# Mutating a minibinder against a winged helix regulator

The most distinctive residue at this site is a loop tryptophan, which offers a binder a broad aromatic face. The target is a bacterial winged helix family transcriptional regulator, and the binder is an 89-residue helical minibinder. Every structure and outcome here is computed, not measured.

Target: MKKIGIVIREIFPGLEIHLKEQTVYKDGIQIPFSHYEFFTLYYVAKHPGWVFTKKQIYEAVWKQPAENCEAVVTNTISHIRKKLDQENPKDGYIKTVVNSGYKFEA

Starting binder: SREEELRRRIRELAERIIEAALRAARSGDEEESERLKVEAFELQSEMVRYARELGMSADAMAIFWRGLMAALDGDEEEARRLLRRFLSQ

Computed backbone of the complex, before any changes:
Amino acid sequence: MKKIGIVIREIFPGLEIHLKEQTVYKDGIQIPFSHYEFFTLYYVAKHPGWVFTKKQIYEAVWKQPAENCEAVVTNTISHIRKKLDQENPKDGYIKTVVNSGYKFEA
Amino acid sequence: SREEELRRRIRELAERIIEAALRAARSGDEEESERLKVEAFELQSEMVRYARELGMSADAMAIFWRGLMAALDGDEEEARRLLRRFLSQ
């Protein structure tokens, strides 16, 4: 019986997010991501164009009620942006929507 | 109407996604489990496009995602509870 290769990937210009291996490639280079960095990126990438609040991101990724969590999400997004060479919160893969939250746009 | 069609398609996909994820969690066969996970995430991508066209809220999408995560963990009661909450949106 043939071996079946099963791959769960999100592929965008310059960015690949591989769920099974939990790996991220930026311009073909694997960039190390922590657990929460990976799943934050994956969550927003699976909902392109949707605006999520920090509370919504925290509850989806940390899987617990959000309580004094906004700094944790802000820091996680900041680390992701640095790893993806995003310099401007309004330009790049993860965009800040002022007074609302974050969205993924590739 | 287009809205009624989108809601029907979203319901059908949401139910199939959760069922595939629950089956994946219950499977003792690694290859079958992986195939079911691929199916669940492919269907989820399709459902998200319809949900966006319908204008569903970010809260609704977060509820569904939590249900999907519960299903992949094998927590059928929580997965079905969250699916019902999603479908009531």
């Amino acid at each position: 019986m043939k071996k079946i290769g099963i791959v769960i990937r999100e592929i965008f210009p310059g960015l690949e997010i591989h769920l099974k291996e939990q790996t991220v490639y930026k311009d073909g280079i694997q960039i190390p991501f922590s657990h929460y960095e990976f799943f934050t990126l994956y969550y927003v990438a699976k909902h392109p164009g949707w605006v999520f609040t920090k509370k919504q991101i925290y509850e989806a990724v940390w899987k617990q009620p959000a309580e004094n969590c906004e700094a944790v999400v802000t820091n996680t997004i900041s680390h992701i942006r640095k790893k993806l060479d995003q310099e401007n919160p309004k330009d790049g893969y993860i965009k800040t929507v002022v007074n609302s939250g974050y969205k993924f746009e590739a | 109407s287009r809205e009624e069609e989108l809601r029907r398609r979203i319901r059908e996909l949401a139910e199939r996604i959760i069922e595939a994820a629950l089956r994946a969690a219950r499977s003792g066969d690694e290859e079958e489990s992986e195939r079911l996970k691929v199916e669940a995430f492919e269907l989820q991508s399709e459902m998200v496009r319809y949900a966006r066209e319908l204008g569903m809220s970010a809260d609704a999408m977060a509820i569904f995602w939590r249900g999907l995560m519960a299903a992949l963990d094998g927590d059928e009661e929580e997965a079905r509870r969250l699916l019902r909450r999603f479908l009531s949106q």

Binder helix 2 runs past target I8, L19, Y42, K46 and H47 to that tryptophan, W50. Helix 3 shares part of this surface and reaches target Y43, F52, Q56 and K63. All mutations are in the binder, and each mutant is built on the reference, meaning the best design so far.

## K37->I/A51->Y/R52->S

Taken as a whole, this mutant may well bind far less tightly than the reference, by prediction. Originally, A51 and R52 lie against target W50, while K37 has no steady partner. The mutant cannot be placed reliably. Tyrosine may crowd the tryptophan while serine leaves it uncovered, but the effects are inseparable.

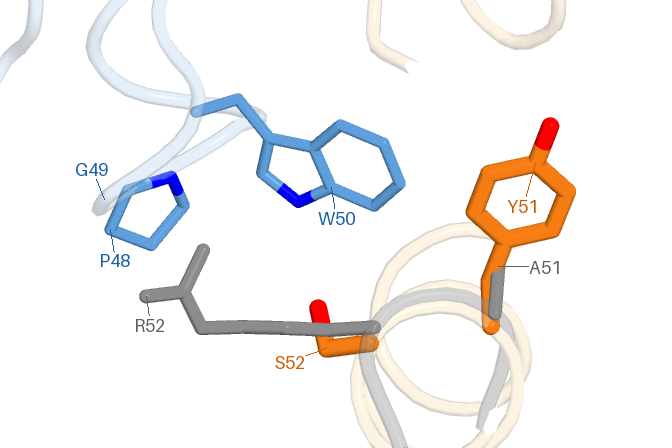
R52->S and A51->Y overlaid on the earlier pose near target P48, G49 and W50, with old side chains gray, new ones orange and target residues blue. Only one of the repeated predictions is pictured each time, with dashes for its possible hydrogen bonds; some don't hold up in repeat predictions, and the text doesn't count them.

## A58->P/D59->S/W65->R

If these mutations go ahead, the reference is expected to be much the better binder. They alter A58 on target F52, D59's hydrogen bond to target Q56, and W65 against target Y42, Y43, K46 and H47. No convincing complex emerges. Arginine probably replaces that broad ring poorly, though any of the three could be responsible.

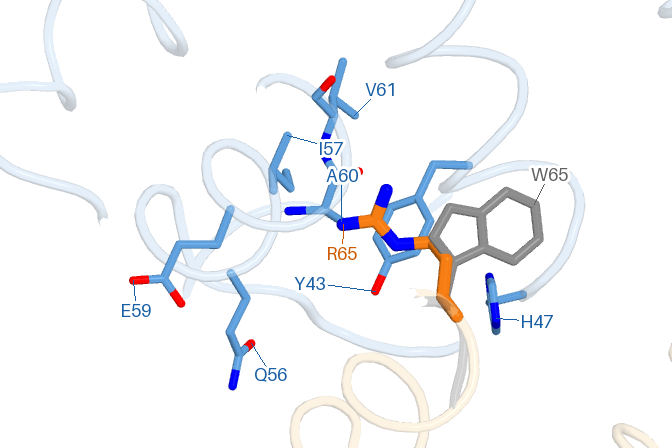
W65->R overlaid on the earlier pose near target Y43, H47 and A60.

## E34->Y

From what the model says, E34->Y likely enhances binding. On helix 2, glutamate only grazes target K20. Tyrosine rests against target I6, V7, I8 and K20 and hydrogen-bonds to the backbone of target I6 and I8. Binder M61 also picks up target F52. A ring tipped with a hydroxyl seems to suit this greasy patch with accessible backbone. This becomes the reference.

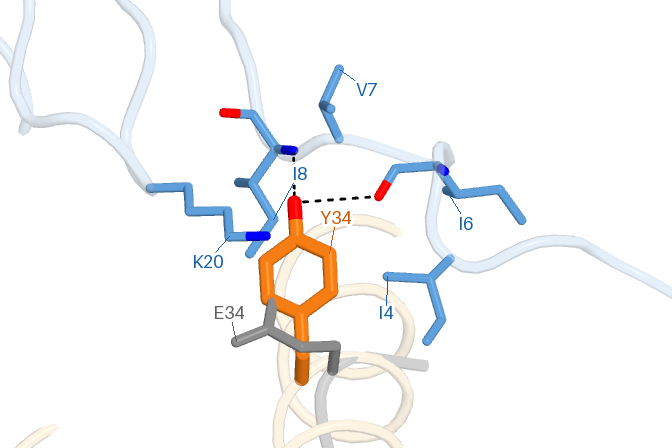
E34->Y beside target I6, V7, I8 and K20.

## S45->D/A58->S/W65->F

Of the two, reference and mutant, the better predicted binder is the reference, by far. There, S45 hydrogen-bonds to target K46, A58 touches target F52, and W65 spreads from target Y42 to A60. The mutant has no dependable placement. Aspartate might pair with lysine in principle, but any benefit appears lost alongside a smaller ring and a more polar position 58.

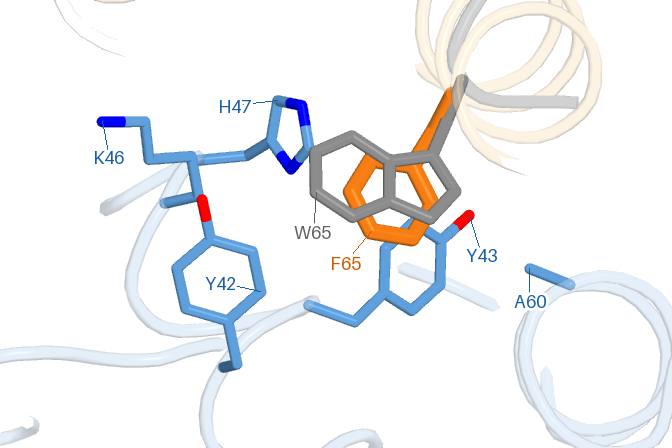
W65->F among target Y42, Y43, K46, H47 and A60.

## R52->K

Taken alone, R52->K may well loosen binding, the prediction suggests. Arginine lies along target G49 and W50 and hydrogen-bonds to the target P48 backbone, whereas lysine keeps only the tryptophan. Binder M56 also loses a backbone hydrogen bond to target W50, and M61 leaves target F52. Charge is conserved, so arginine's flat, hydrogen-bonding tip probably matters.

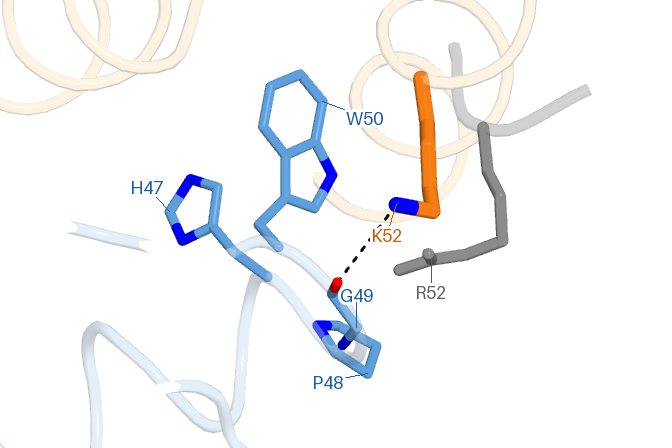
R52->K beside target P48, G49 and W50.

## A58->P

If A58->P goes ahead, the reference will be the far better binder, as modelled. Alanine sits against target F52 at the start of helix 3, and the mutant yields no trustworthy complex. Proline is often tolerated at a helix start, so its ring may simply fit badly this close to the target.

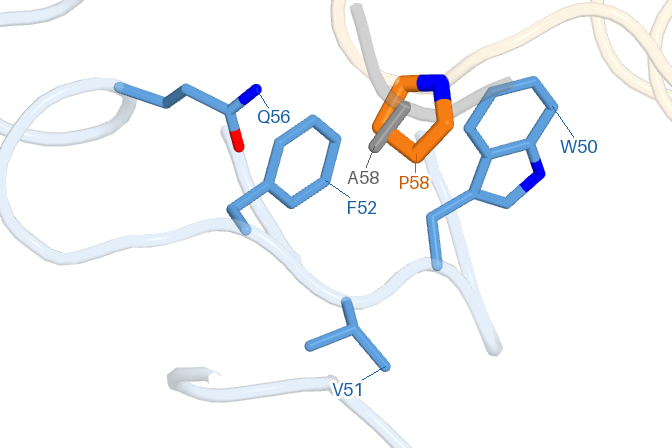
A58->P near target W50, V51, F52 and Q56.

## V38->H/F41->M/M61->V

The model says this combination likely diminishes binding greatly. In the reference, V38 meets target I6 and I8, F41 nestles among target I8, L19 and Y42, and M61 reaches target H47, W50 and F52. The new contacts are uncertain. Added polarity, a lost ring and a shorter side chain could each spoil hydrophobic packing.

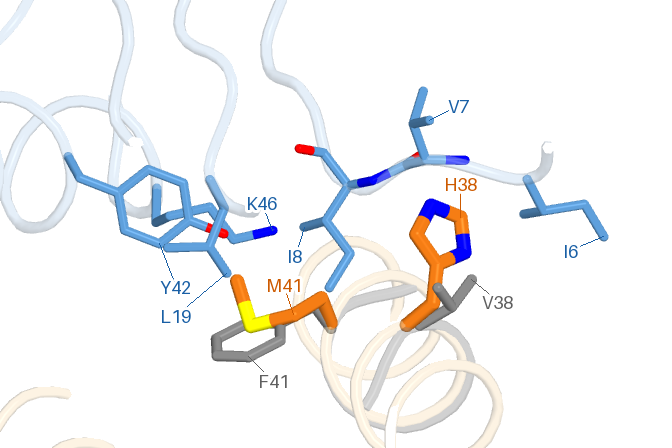
F41->M and V38->H overlaid on the earlier pose near target I8, L19 and Y42.

## V48->T/S57->A/A58->M

Between this mutant and the reference, the prediction strongly favors the reference. V48 normally covers target H47 and W50, loop residue S57 brushes that tryptophan, and A58 meets target F52. With no reliable mutant complex, I can only suspect that threonine is too polar or methionine too bulky.

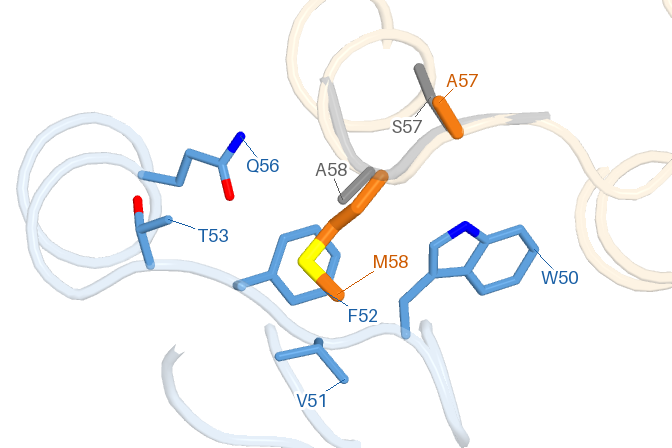
A58->M and S57->A overlaid on the earlier pose near target W50, F52 and Q56.

## V38->A

On its own, V38->A may well tighten binding, according to the model. This helix 2 position gives up target I6 and keeps target I8. The contacts don't explain the gain, although a smaller side chain might let the helix settle more comfortably. A38 joins Y34 in the reference.

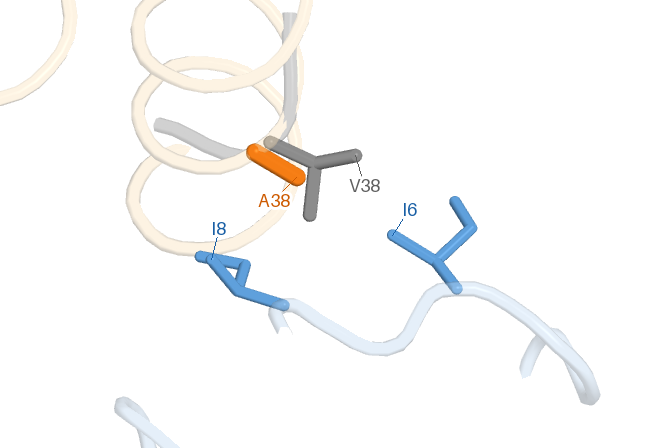
V38->A beside target I6 and I8.

## Y34->F/Q44->W/A62->R

Make these mutations, and the reference is expected to stay far ahead. Y34 loses the hydroxyl that can bond to the backbone at target I6 and I8. Large side chains replace Q44, which hydrogen-bonds to target K46 and H47, and A62, which touches target Q56. No clear binding mode remains, perhaps through both lost bonds and crowding.

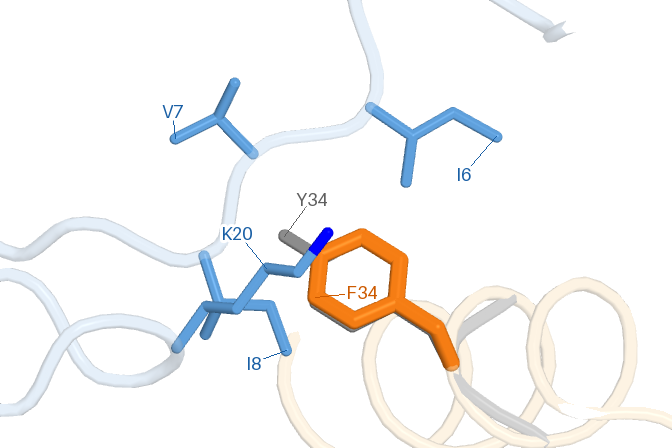
Y34->F overlaid on the earlier pose near target I6, V7, I8 and K20.

## E3->K

Going by the model, E3->K likely has little or no effect on binding. Neither side chain makes steady contact with the target from this spot on helix 1, which presumably explains why a charge reversal is tolerated. The reference keeps E3.

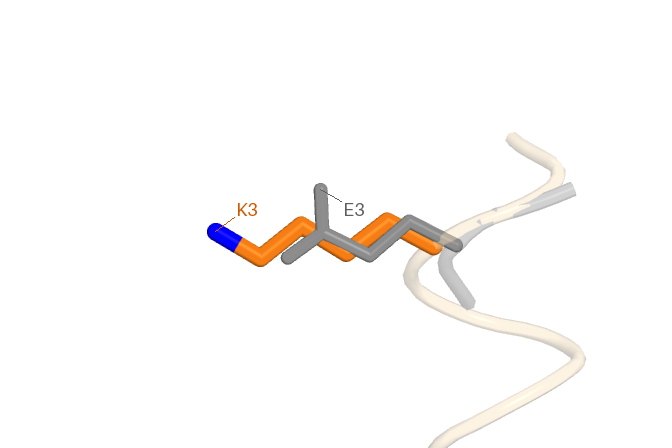
E3->K, with no target residue close enough to draw.

## A58->P with A38 in place

Of the two, the better computed binder is the reference, by a wide margin. Replacing the alanine against target F52 again leaves no credible complex, so the change at position 38 apparently does not make up for proline here.

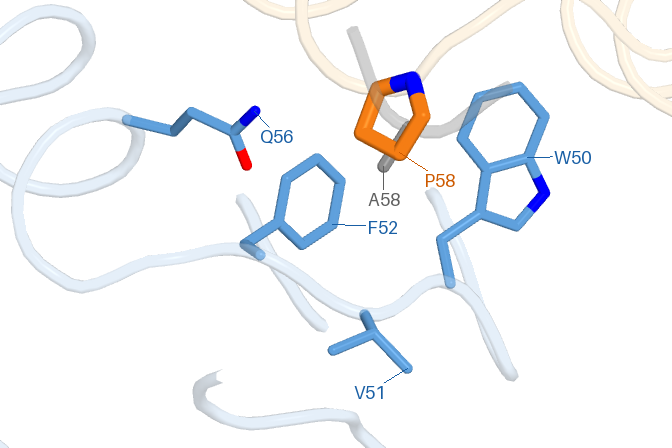
A58->P beside target W50, V51, F52 and Q56.

## E31->L/F41->H/A62->Y

Taken together, these mutations may well leave predicted binding far weaker. E31 only skims target K2, but F41 fills the patch at target I8, L19 and Y42, and A62 faces target Q56. The mutant's placement is unresolved. Histidine may be too polar for that patch, or tyrosine too large for position 62.

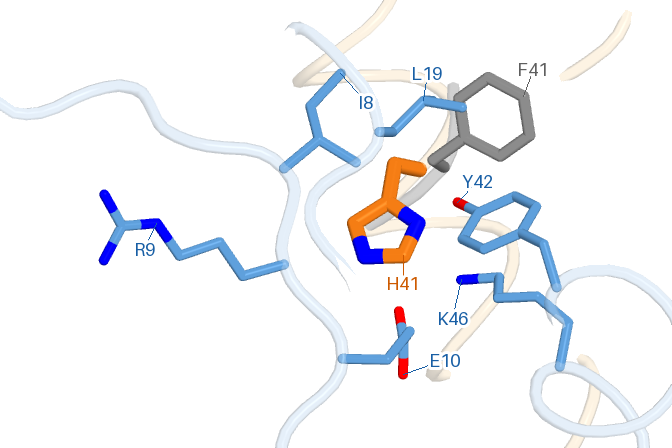
F41->H overlaid on the earlier pose near target I8, L19, Y42 and K46.

## K37->Y

If K37->Y goes in, the reference is predicted to bind far better than the mutant. This helix 2 lysine makes only glancing contact with target I8, yet the tyrosine version cannot be positioned reliably. The contacts offer no explanation for so large a loss.

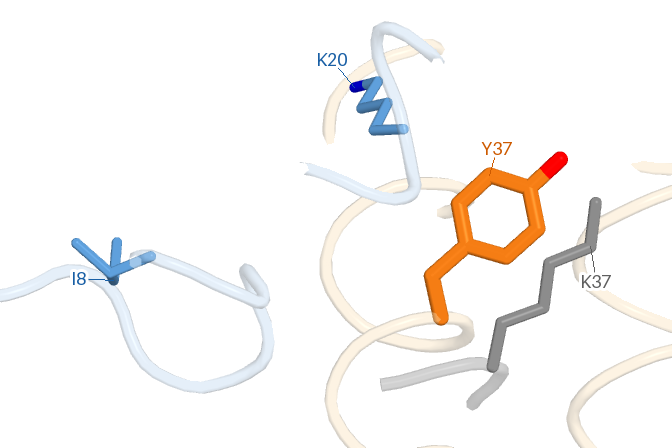
K37->Y near target I8 and K20.

## A38->S

From what the model says, A38->S likely diminishes binding sharply. Alanine's methyl rests on target I8, while serine gives no settled complex. Valine is workable here and alanine better, so the likely problem is burying a hydroxyl against a hydrocarbon. Serine's lower helix preference may contribute.

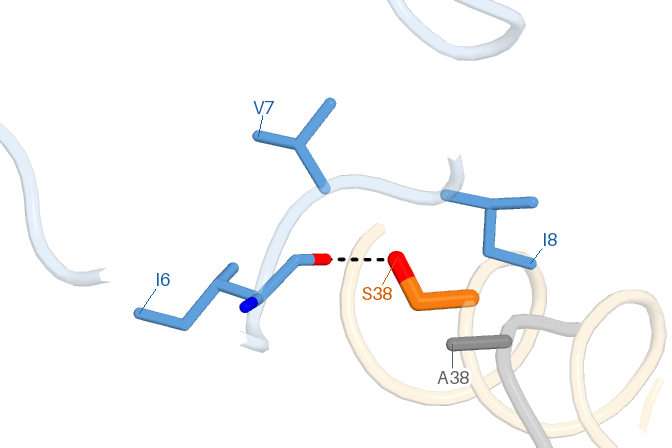
A38->S beside target I6, V7 and I8.

## E15->R/Q44->H/A62->V

Of the two, the better predicted binder is the mutant. Where A62 touches only target Q56, V62 reaches target F52, Q56, E59 and A60. H44 keeps a hydrogen bond to target H47, drops the one to target K46, and lies against both. Position 15, on helix 1, has no steady partner either way.

Elsewhere, V48 gains target H47, while hydrogen bonds from Y34 to target I6 and from M56 to target W50 disappear. Fuller packing plausibly outweighs those losses, but no mutation can be credited separately. All three carry forward.

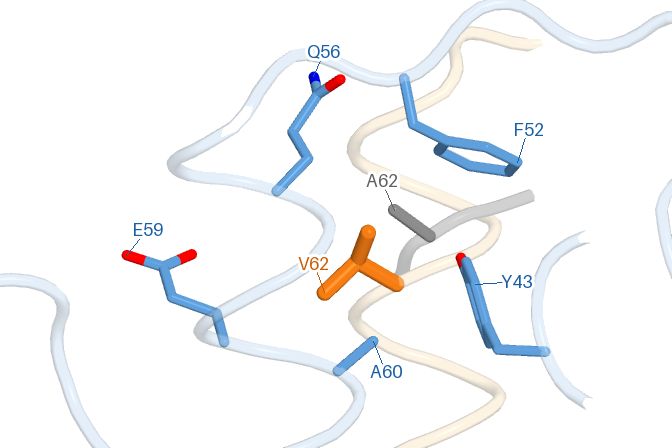
A62->V among target Y43, F52, Q56, E59 and A60.

## V48->E/R52->L/D59->H

As a set, these mutations may well weaken modelled binding severely. V48 and R52 both lean on target W50, and D59 hydrogen-bonds to target Q56. No dependable arrangement emerges for the mutant. Burying glutamate against the tryptophan looks costly, though the other mutations may share the blame.

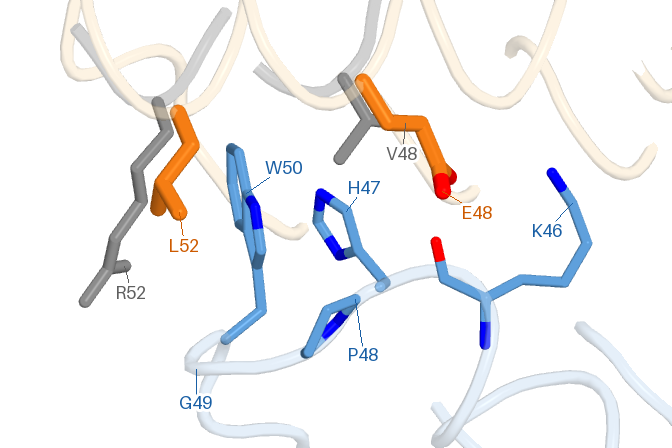
V48->E and R52->L overlaid on the earlier pose near target H47, G49 and W50.

## R35->N/R66->K/M69->I

If these go ahead, the reference is expected to be roughly matched as a binder. Position 35 has no steady partner before or after. R66 skims target E59, A60, K63 and Q64, and K66 only the first. I69 keeps methionine's contact with target K63. These look like tolerant edge positions, and the reference is unchanged.

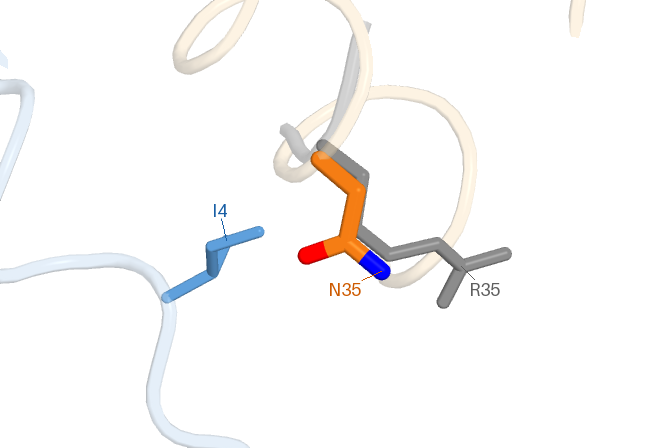
R35->N near target I4.

## The final design and what the target wants

The best design is E15->R/E34->Y/V38->A/Q44->H/A62->V. It is predicted to bind far better than the start, with a confidently modelled interface.

Final binder: SREEELRRRIRELARRIIEAALRAARSGDEEESYRLKAEAFELHSEMVRYARELGMSADAMVIFWRGLMAALDGDEEEARRLLRRFLSQ

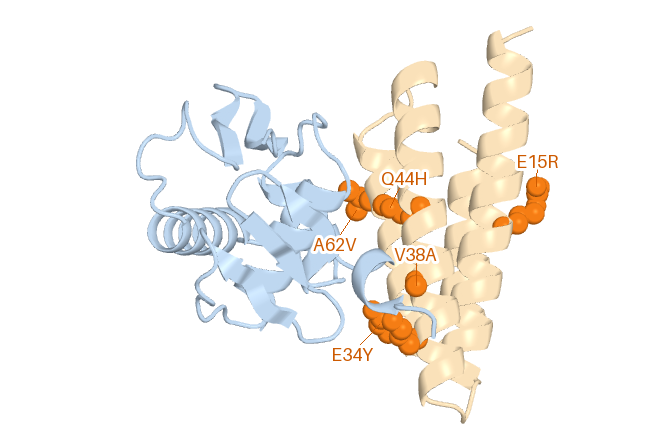
The final complex, with the target pale blue, the binder pale orange and side chains that differ from the start as orange spheres.

On helix 2, the predictions favor a small nonpolar residue between two aromatics: Y34 over target G5, I8 and K20, A38 against target I8, and F41 among target I8, L19 and Y42. Polar H44 and S45 then hydrogen-bond to target H47 and K46, respectively. V48, A51 and R52 surround target W50, helped by M61 from helix 3.

On helix 3, the favored design places compact A58 and V62 against target F52, and the broad ring of W65 across target Y42, Y43, K46, H47 and A60. Acidic residues supply the polar contacts, with D59 bonding to target Q56 and D73 forming a salt bridge with target K63. Several of these roles rest on modelled contacts and combined mutations only.

The predictions argue most directly against proline at binder position 58, serine at 38, tyrosine at 37 and, less strongly, lysine at 52. The combined mutants also suggest caution about replacing the rings at 41 and 65, making 48 polar, or putting very large residues at 51 and 62.